# Antibody variants against Heme-binding protein

A lysine projects from a helix of the target, Heme-binding protein, amid exposed leucines and acidic side chains. The starting antibody Fv met it with both variable domains.

Target sequence: MMIISIRGGLMYKKDVLSLDQVRESMDSMLNKGLEEPNRPIAIAILDDNTNLLNYARMDGCRLNPQGVAIRKAYTAVMFGQNSSDFAQRLKNENRQVTDFGNPSLVAVKGGVVVMSSNGDILGGIGVSGLTAEEDEEIALLGLKALDI

Starting Fv: VH: DVQLQESGPSLVKPSQTLSLTCSVTGDSIKYRFNSWIRKFPGNRLEYMGYVVYSDTKHYNPSLKSRISITRDTSKNQYYLDLNSVTTEDTATYYCANGVTRYWGQGTLVTVSA VL: DIVLTQSPATLSVTPGNSVSLSCRASQSIGRFLHWYQQKSHESPRLLIKFSSKLMSGIPSRFSGSGSGTDFTLSINSVETEDFGMYFCQQIVYAVDTFGGGTKLEIK

This is the structural model for those sequences.
Amino acid sequence: MMIISIRGGLMYKKDVLSLDQVRESMDSMLNKGLEEPNRPIAIAILDDNTNLLNYARMDGCRLNPQGVAIRKAYTAVMFGQNSSDFAQRLKNENRQVTDFGNPSLVAVKGGVVVMSSNGDILGGIGVSGLTAEEDEEIALLGLKALDI
Amino acid sequence: DVQLQESGPSLVKPSQTLSLTCSVTGDSIKYRFNSWIRKFPGNRLEYMGYVVYSDTKHYNPSLKSRISITRDTSKNQYYLDLNSVTTEDTATYYCANGVTRYWGQGTLVTVSA
Amino acid sequence: DIVLTQSPATLSVTPGNSVSLSCRASQSIGRFLHWYQQKSHESPRLLIKFSSKLMSGIPSRFSGSGSGTDFTLSINSVETEDFGMYFCQQIVYAVDTFGGGTKLEIK
């Protein structure tokens, strides 16, 4: 007698970022950042539950970028959109980030959401230490290297 | 199965705008890098640029003021516009998805009078 | 700008022999280099990502190595289906660049 497991009714499966993907992403962004060692950055990669998967900072990175990198990634995961899109949304709605009552949010470019092809949130990348535009460009390199 | 298909004119006159469409089936373009690459006579490949997510775009600096990549996620299509073409823009044009894992078949575009 | 220089431009080989194709970057790109194969009348196919990671469905006779500026694609015991163009691509910058290609042809 064969017993058929009822997986679909009790548990669900989801894709998650692998350590290999996260390492490639971090290395790609660090490779770019280290081209200019006198302009240090911090980089954070979070999973879909906003848990830290990887973090790096270049030598000499100031305290503010170190924390802001995490907050940019966090914001991207929490809203399922890049932090630049979140910032534009707040501007369009004439709202402030403080309206959300969550001090971990930041409305500045440099946070990039990681989405599956199905539209599921897999995580987020945050970069801080350069201009907002440069931070986002580096985060997009990290997204490319995740190879989703 | 992900499939990409380029469509558009095969002949364009100098100074005109080259416009191509990439139609994608089997995957949504919404959360992917939507890229254009071209191959010149003599087998040289050039990455032209991409659009991703909420229309974030990056273009090859050599094409900067001439290129526009746009998309319509409701049709699952994205587009290339290349202005002011010359005979040097004669190439096979490919669309690609993701980390260039999936490529279209390519379409030859000839620029000549 | 990153320039990728592939050599040789053409490589003639008898099926069954092994070959190595070179790609050299003008500055360090870590391991962030992909290898593509393009046969006549086909679109490019991704063979190897991140210098050494073989794509699913690609025969194990293909391998890649290198980091920094010097990269190698190796084909152990070349088969007739392997003839065609091979390109390297750097993926470190927002806009990628390709090498000039190596044509692998029958000797």

H: and L: mark the antibody's heavy and light chains, each numbered sequentially; unprefixed residues, such as that lysine, Lys144, belong to the target. All structures and outcomes were computed, not measured. Each variant was built on and compared with the parent, the best design at that point.

## 1. H:Arg32Ala + L:Ile29Tyr

Predicted binding was far weaker than the parent's. H:Arg32 in CDR-H1 had hydrogen-bonded to the Ile148 backbone, which an alanine side chain cannot do, while L:Ile29 had only grazed Asn31. The variant could not be placed reliably, leaving the cause unresolved.

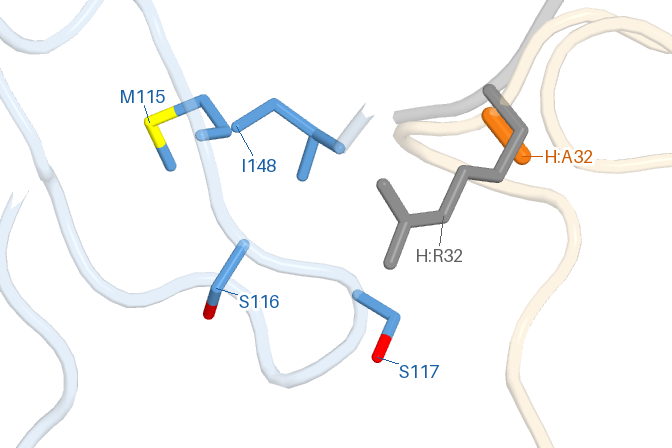
H:Arg32Ala near Met115, Ser117 and Ile148, with the old side chain gray, the new one orange and target residues blue. Only one of the repeated predictions is pictured each time, with dashes for its possible hydrogen bonds; the description keeps to bonds found in a majority of the models.

## 2. L:Ile91Val + L:Val92Ile

With these changes, the antibody was predicted to bind better, and it became the parent. In CDR-L3, L:Ile92 packed against Asn31, which the shorter valine had only brushed, while position 91 lost its faint contact with Lys144. Closer packing may have helped, though neither change was tested alone.

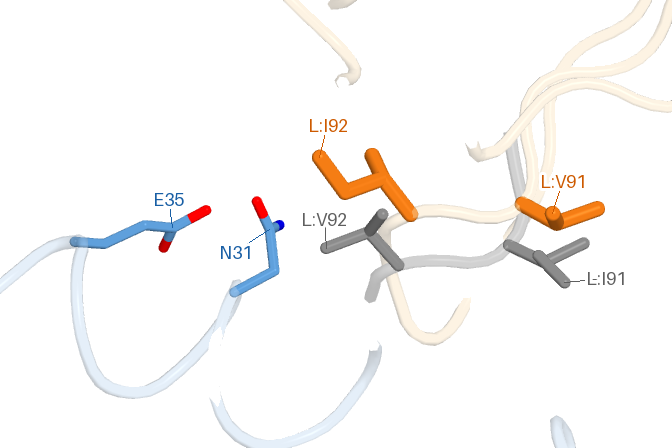
L:Ile91Val + L:Val92Ile near Asn31 and Glu35.

## 3. L:Tyr93Phe

This variant was expected to associate less readily than the parent. Phenylalanine lay against Lys32 and Glu35 and kept the backbone hydrogen bond to Lys144, but lost tyrosine's bond to Glu35. A ring beside that carboxylate, with no hydroxyl to satisfy it, was probably unfavorable.

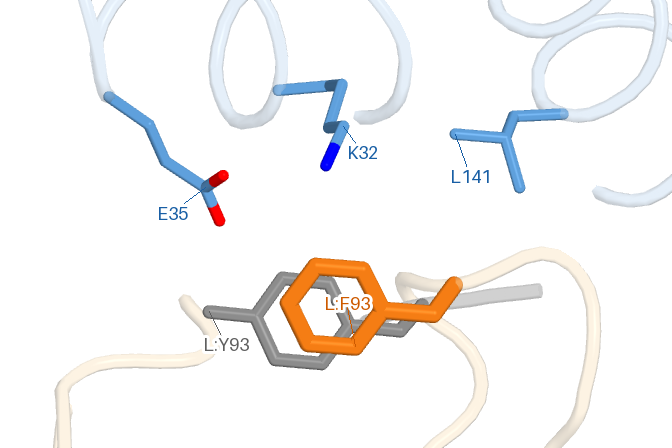
L:Tyr93Phe near Lys32, Glu35 and Leu141.

## 4. L:Ala94Tyr

Modelled affinity came out ahead of the parent's, and the change was kept. Alanine had offered only a backbone hydrogen bond to Lys144; tyrosine retained it and packed against Glu137 and Leu141. Covering this partly nonpolar surface apparently outweighed the loss of the H:Arg101–Asp147 salt bridge and H:His58 packing on Glu137.

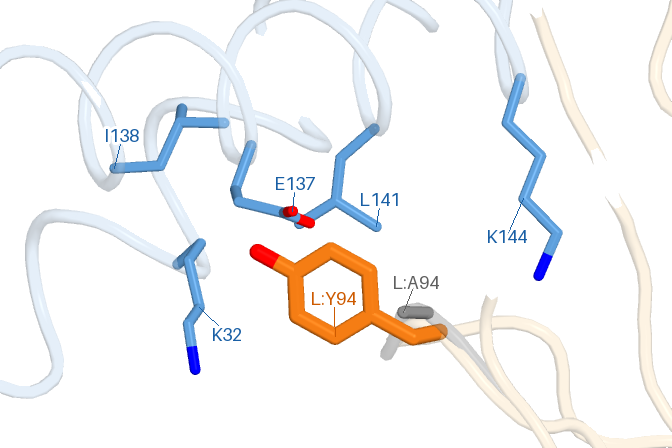
L:Ala94Tyr near Glu137, Leu141 and Lys144.

## 5. H:Gly98Met + H:Val99Ile + L:Asp96Met

Computed binding was much weaker, and no dependable pose emerged. In the parent, H:Gly98 had grazed Ile148, H:Val99 had packed against Lys144, and L:Asp96 had formed a salt bridge with that lysine. Removing the countercharge or crowding CDR-H3 could each have been responsible.

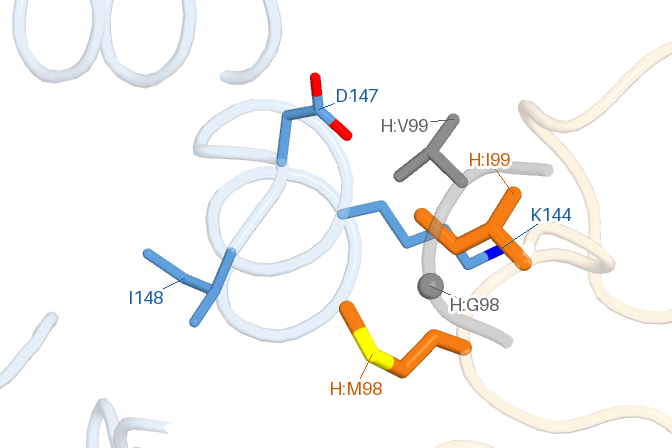
H:Gly98Met + H:Val99Ile near Lys144, Asp147 and Ile148.

## 6. H:Gly26Ala + L:Arg31Gln

The antibody was predicted to bind about equally well, so the parent stood. L:Gln31 replaced arginine's salt bridges to Glu24 and Asp27 with a hydrogen bond and packing at Glu24, suggesting that a neutral donor could serve here. Heavy position 26 made no lasting contact in either form.

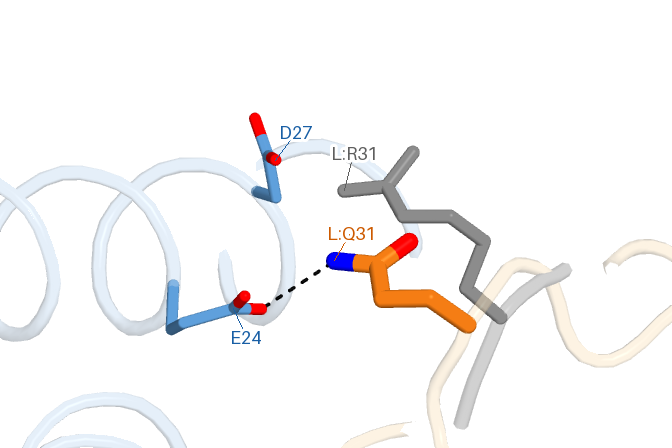
L:Arg31Gln near Glu24 and Asp27.

## 7. H:Thr56Phe + H:Val99Asn + L:Lys53Arg

This variant was modelled as associating more readily and became the parent. H:Phe56 in CDR-H2 extended threonine's Leu140 contact to Glu136, while H:Asn99 gave up most of valine's packing on Lys144. L:Arg53 preserved lysine's salt bridges to Asp20 and Glu24. The broader aromatic contact was a plausible, unisolated contributor.

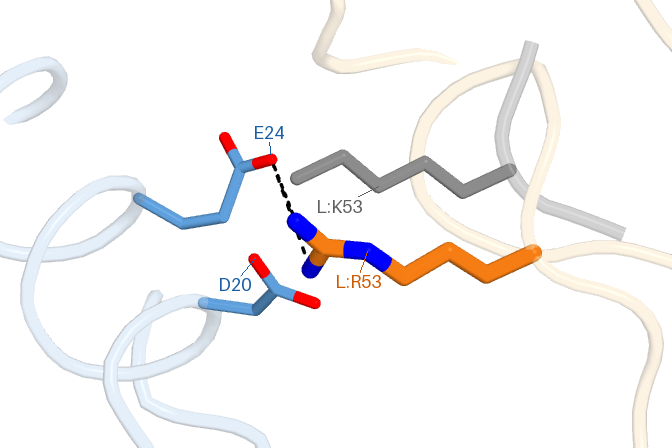
L:Lys53Arg near Asp20 and Glu24.

## 8. H:Tyr53Gln + L:Tyr94Phe

Predicted affinity came out even, and the parent was retained. H:Gln53 kept the Val113 backbone bond and Leu143 contact, trading packing on Val113 for packing and a hydrogen bond at Asn82. L:Phe94 lost the bond to the Glu137 backbone but still covered Glu137 and Leu141, suggesting that the ring mattered more than the hydroxyl.

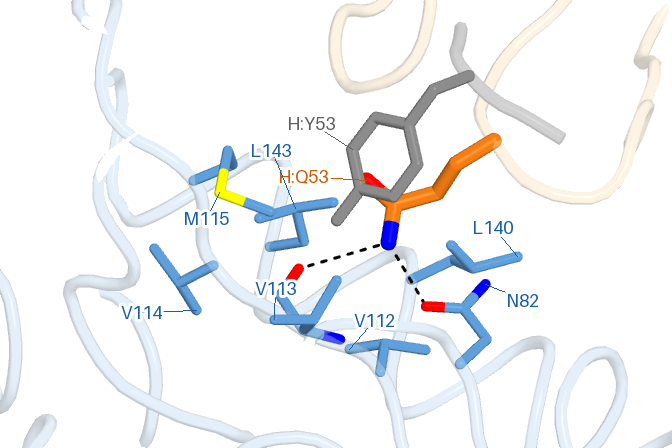
H:Tyr53Gln near Asn82, Val113 and Leu143.

## 9. H:Phe33His + H:Ser54Asn + L:Tyr94Leu

Modelled binding was far weaker. H:His33 stayed against Leu143 and Lys144 but lost Leu140, and H:Asn54 kept serine's hydrogen bond to Asp85. L:Leu94 packed on Leu140 and Leu141 but no longer reached Glu137. Poorer coverage of this helix may have contributed, although the modest contact changes did not explain so large a drop.

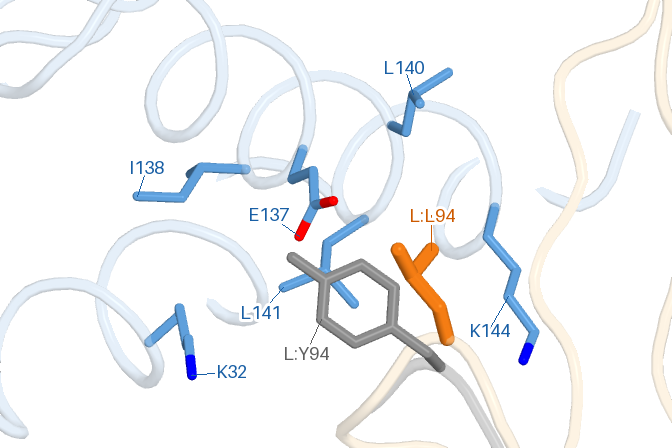
L:Tyr94Leu near Glu137, Leu140 and Leu141.

## 10. H:Phe56Arg + L:Tyr93Gly + L:Tyr94Arg

With these changes, the antibody was expected to bind much worse. H:Arg56 kept the Leu140 contact and gained salt bridges to Asp85 and Glu136. However, L:Gly93 lost its hold on Lys32, Glu35 and Lys144, and L:Arg94 left Glu137 and Leu141, merely grazing Lys32. The new ion pairs apparently could not offset removing all three rings.

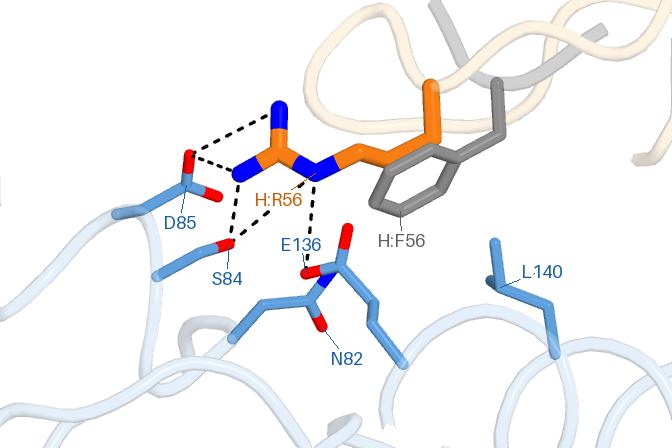
H:Phe56Arg near Asp85, Glu136 and Leu140.

## 11. L:Gly30Ile + L:Phe32His

This variant was predicted to associate more readily and replaced the parent. In CDR-L1, L:Ile30 packed against Asp27, where glycine had made no stable contact. L:His32 gave up phenylalanine's packing on Asp27 and Ser28 but stayed against Glu24 and hydrogen-bonded to its backbone. Either the added bulk or the polar ring may have suited this acidic helix.

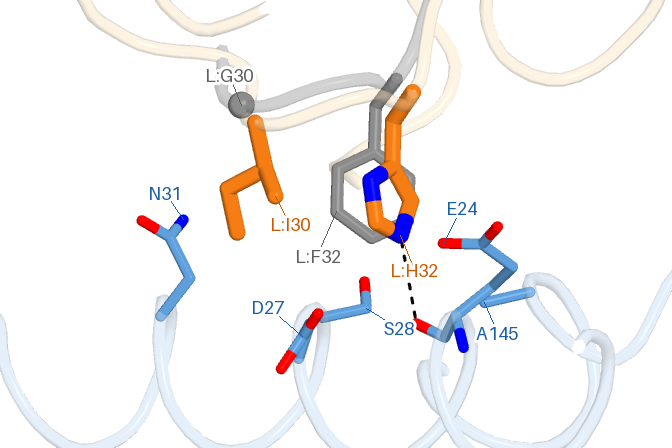
L:Gly30Ile + L:Phe32His near Glu24, Asp27 and Ser28.

## 12. L:Phe50Gln

Computed affinity fell behind the parent's. Phenylalanine in CDR-L2 had spanned Glu24 and Asp147, whereas glutamine reached only Glu24. L:Arg31 and L:His32 also lost their bonds to Glu24, so the ring may have supported its neighbors. New H:Asn99 hydrogen bonds to Lys144 and Asp147 evidently did not compensate.

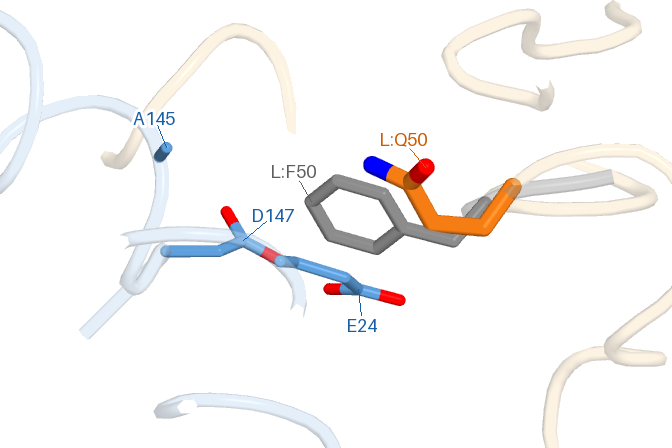
L:Phe50Gln near Glu24, Ala145 and Asp147.

## 13. H:Ser28Ala + L:Phe50Ala

Predicted binding was weaker. L:Ala50 lost Asp147 and scarcely reached Glu24, and the L:Arg31–Asp27 salt bridge disappeared. Heavy position 28 only brushed Ser117 before and after, making the missing ring the likelier cause, consistent with variant 12.

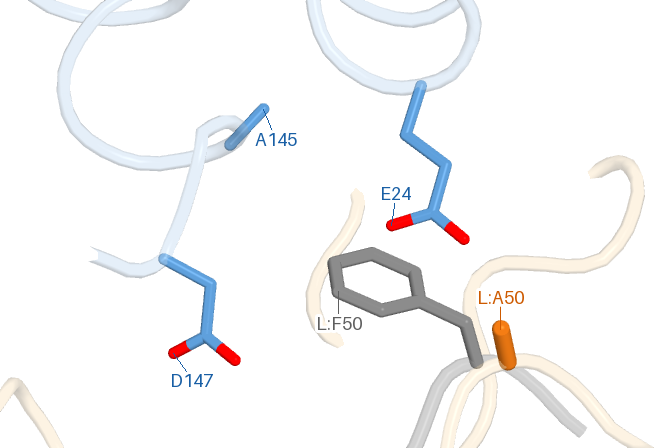
L:Phe50Ala near Glu24, Ala145 and Asp147.

## 14. L:Ile92Val + L:Tyr93Gly

The antibody was modelled as binding about the same, and the parent stood. L:Val92 kept isoleucine's contacts with Ser28 and Asn31. L:Gly93 lost the hydrogen bonds to Asn31 and Glu35 but retained the backbone bond to Lys144. New packing by L:Ile30 on Asn31 and L:Tyr94 on Lys32 may have compensated, and unlike phenylalanine, glycine left no ring against Glu35.

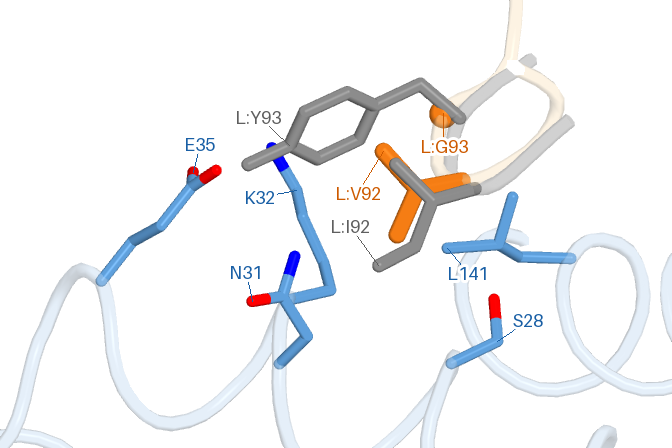
L:Ile92Val + L:Tyr93Gly near Ser28, Asn31 and Glu35.

## 15. H:Phe56Glu + H:Arg101His

This variant was expected to associate far less readily. H:Glu56 still touched Leu140 but placed a negative charge beside Glu136. H:His101 in CDR-H3 lost arginine's salt bridge and backbone hydrogen bond to Asp147. Both changes looked electrostatically unfavorable, but their effects were not separated.

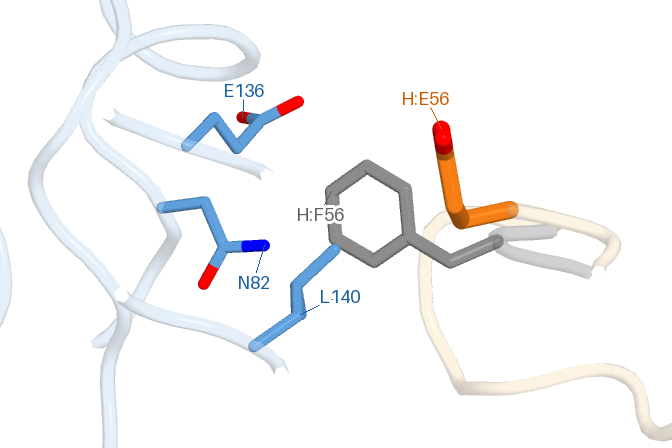
H:Phe56Glu near Asn82, Glu136 and Leu140.

## Final design and target preferences

Variant 11 was the best overall, combining the changes from variants 2, 4, 7 and 11. Its interface was modelled with confidence, and its predicted binding was far stronger than that of the starting Fv.

Final Fv: VH: DVQLQESGPSLVKPSQTLSLTCSVTGDSIKYRFNSWIRKFPGNRLEYMGYVVYSDFKHYNPSLKSRISITRDTSKNQYYLDLNSVTTEDTATYYCANGNTRYWGQGTLVTVSA VL: DIVLTQSPATLSVTPGNSVSLSCRASQSIIRHLHWYQQKSHESPRLLIKFSSRLMSGIPSRFSGSGSGTDFTLSINSVETEDFGMYFCQQVIYYVDTFGGGTKLEIK

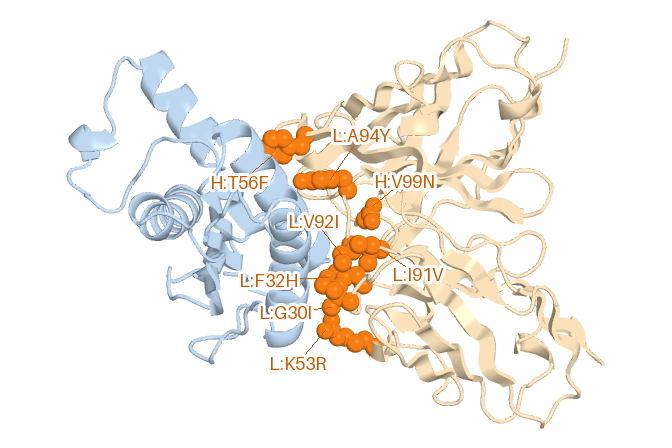
The final complex, with the target pale blue, the antibody pale orange and side chains differing from the start as orange spheres.

The predictions favored aromatic coverage of the helix bearing Leu140, Leu141 and Leu143, supplied by H:Phe33, H:Phe56 and L:Tyr94. Single changes supported a ring at light position 94 and phenylalanine at light position 50, between Glu24 and Asp147. At light position 93, tyrosine was preferred to phenylalanine, although glycine was tolerated in one combination.

Around this core, the favored designs paired L:Asp96 with Lys144, H:Arg32 with the Ile148 backbone and H:Arg101 with Asp147, though none was tested alone. The acidic stretch from Asp20 to Asp27 was met by basic or hydrogen-bonding side chains at light positions 31, 32 and 53, with isoleucine packing from position 30.

The predictions argued against removing the ring at light position 50 and, less directly, against trading several aromatic contacts for salt bridges, stripping Lys144 of its countercharge or placing an acid beside Glu136.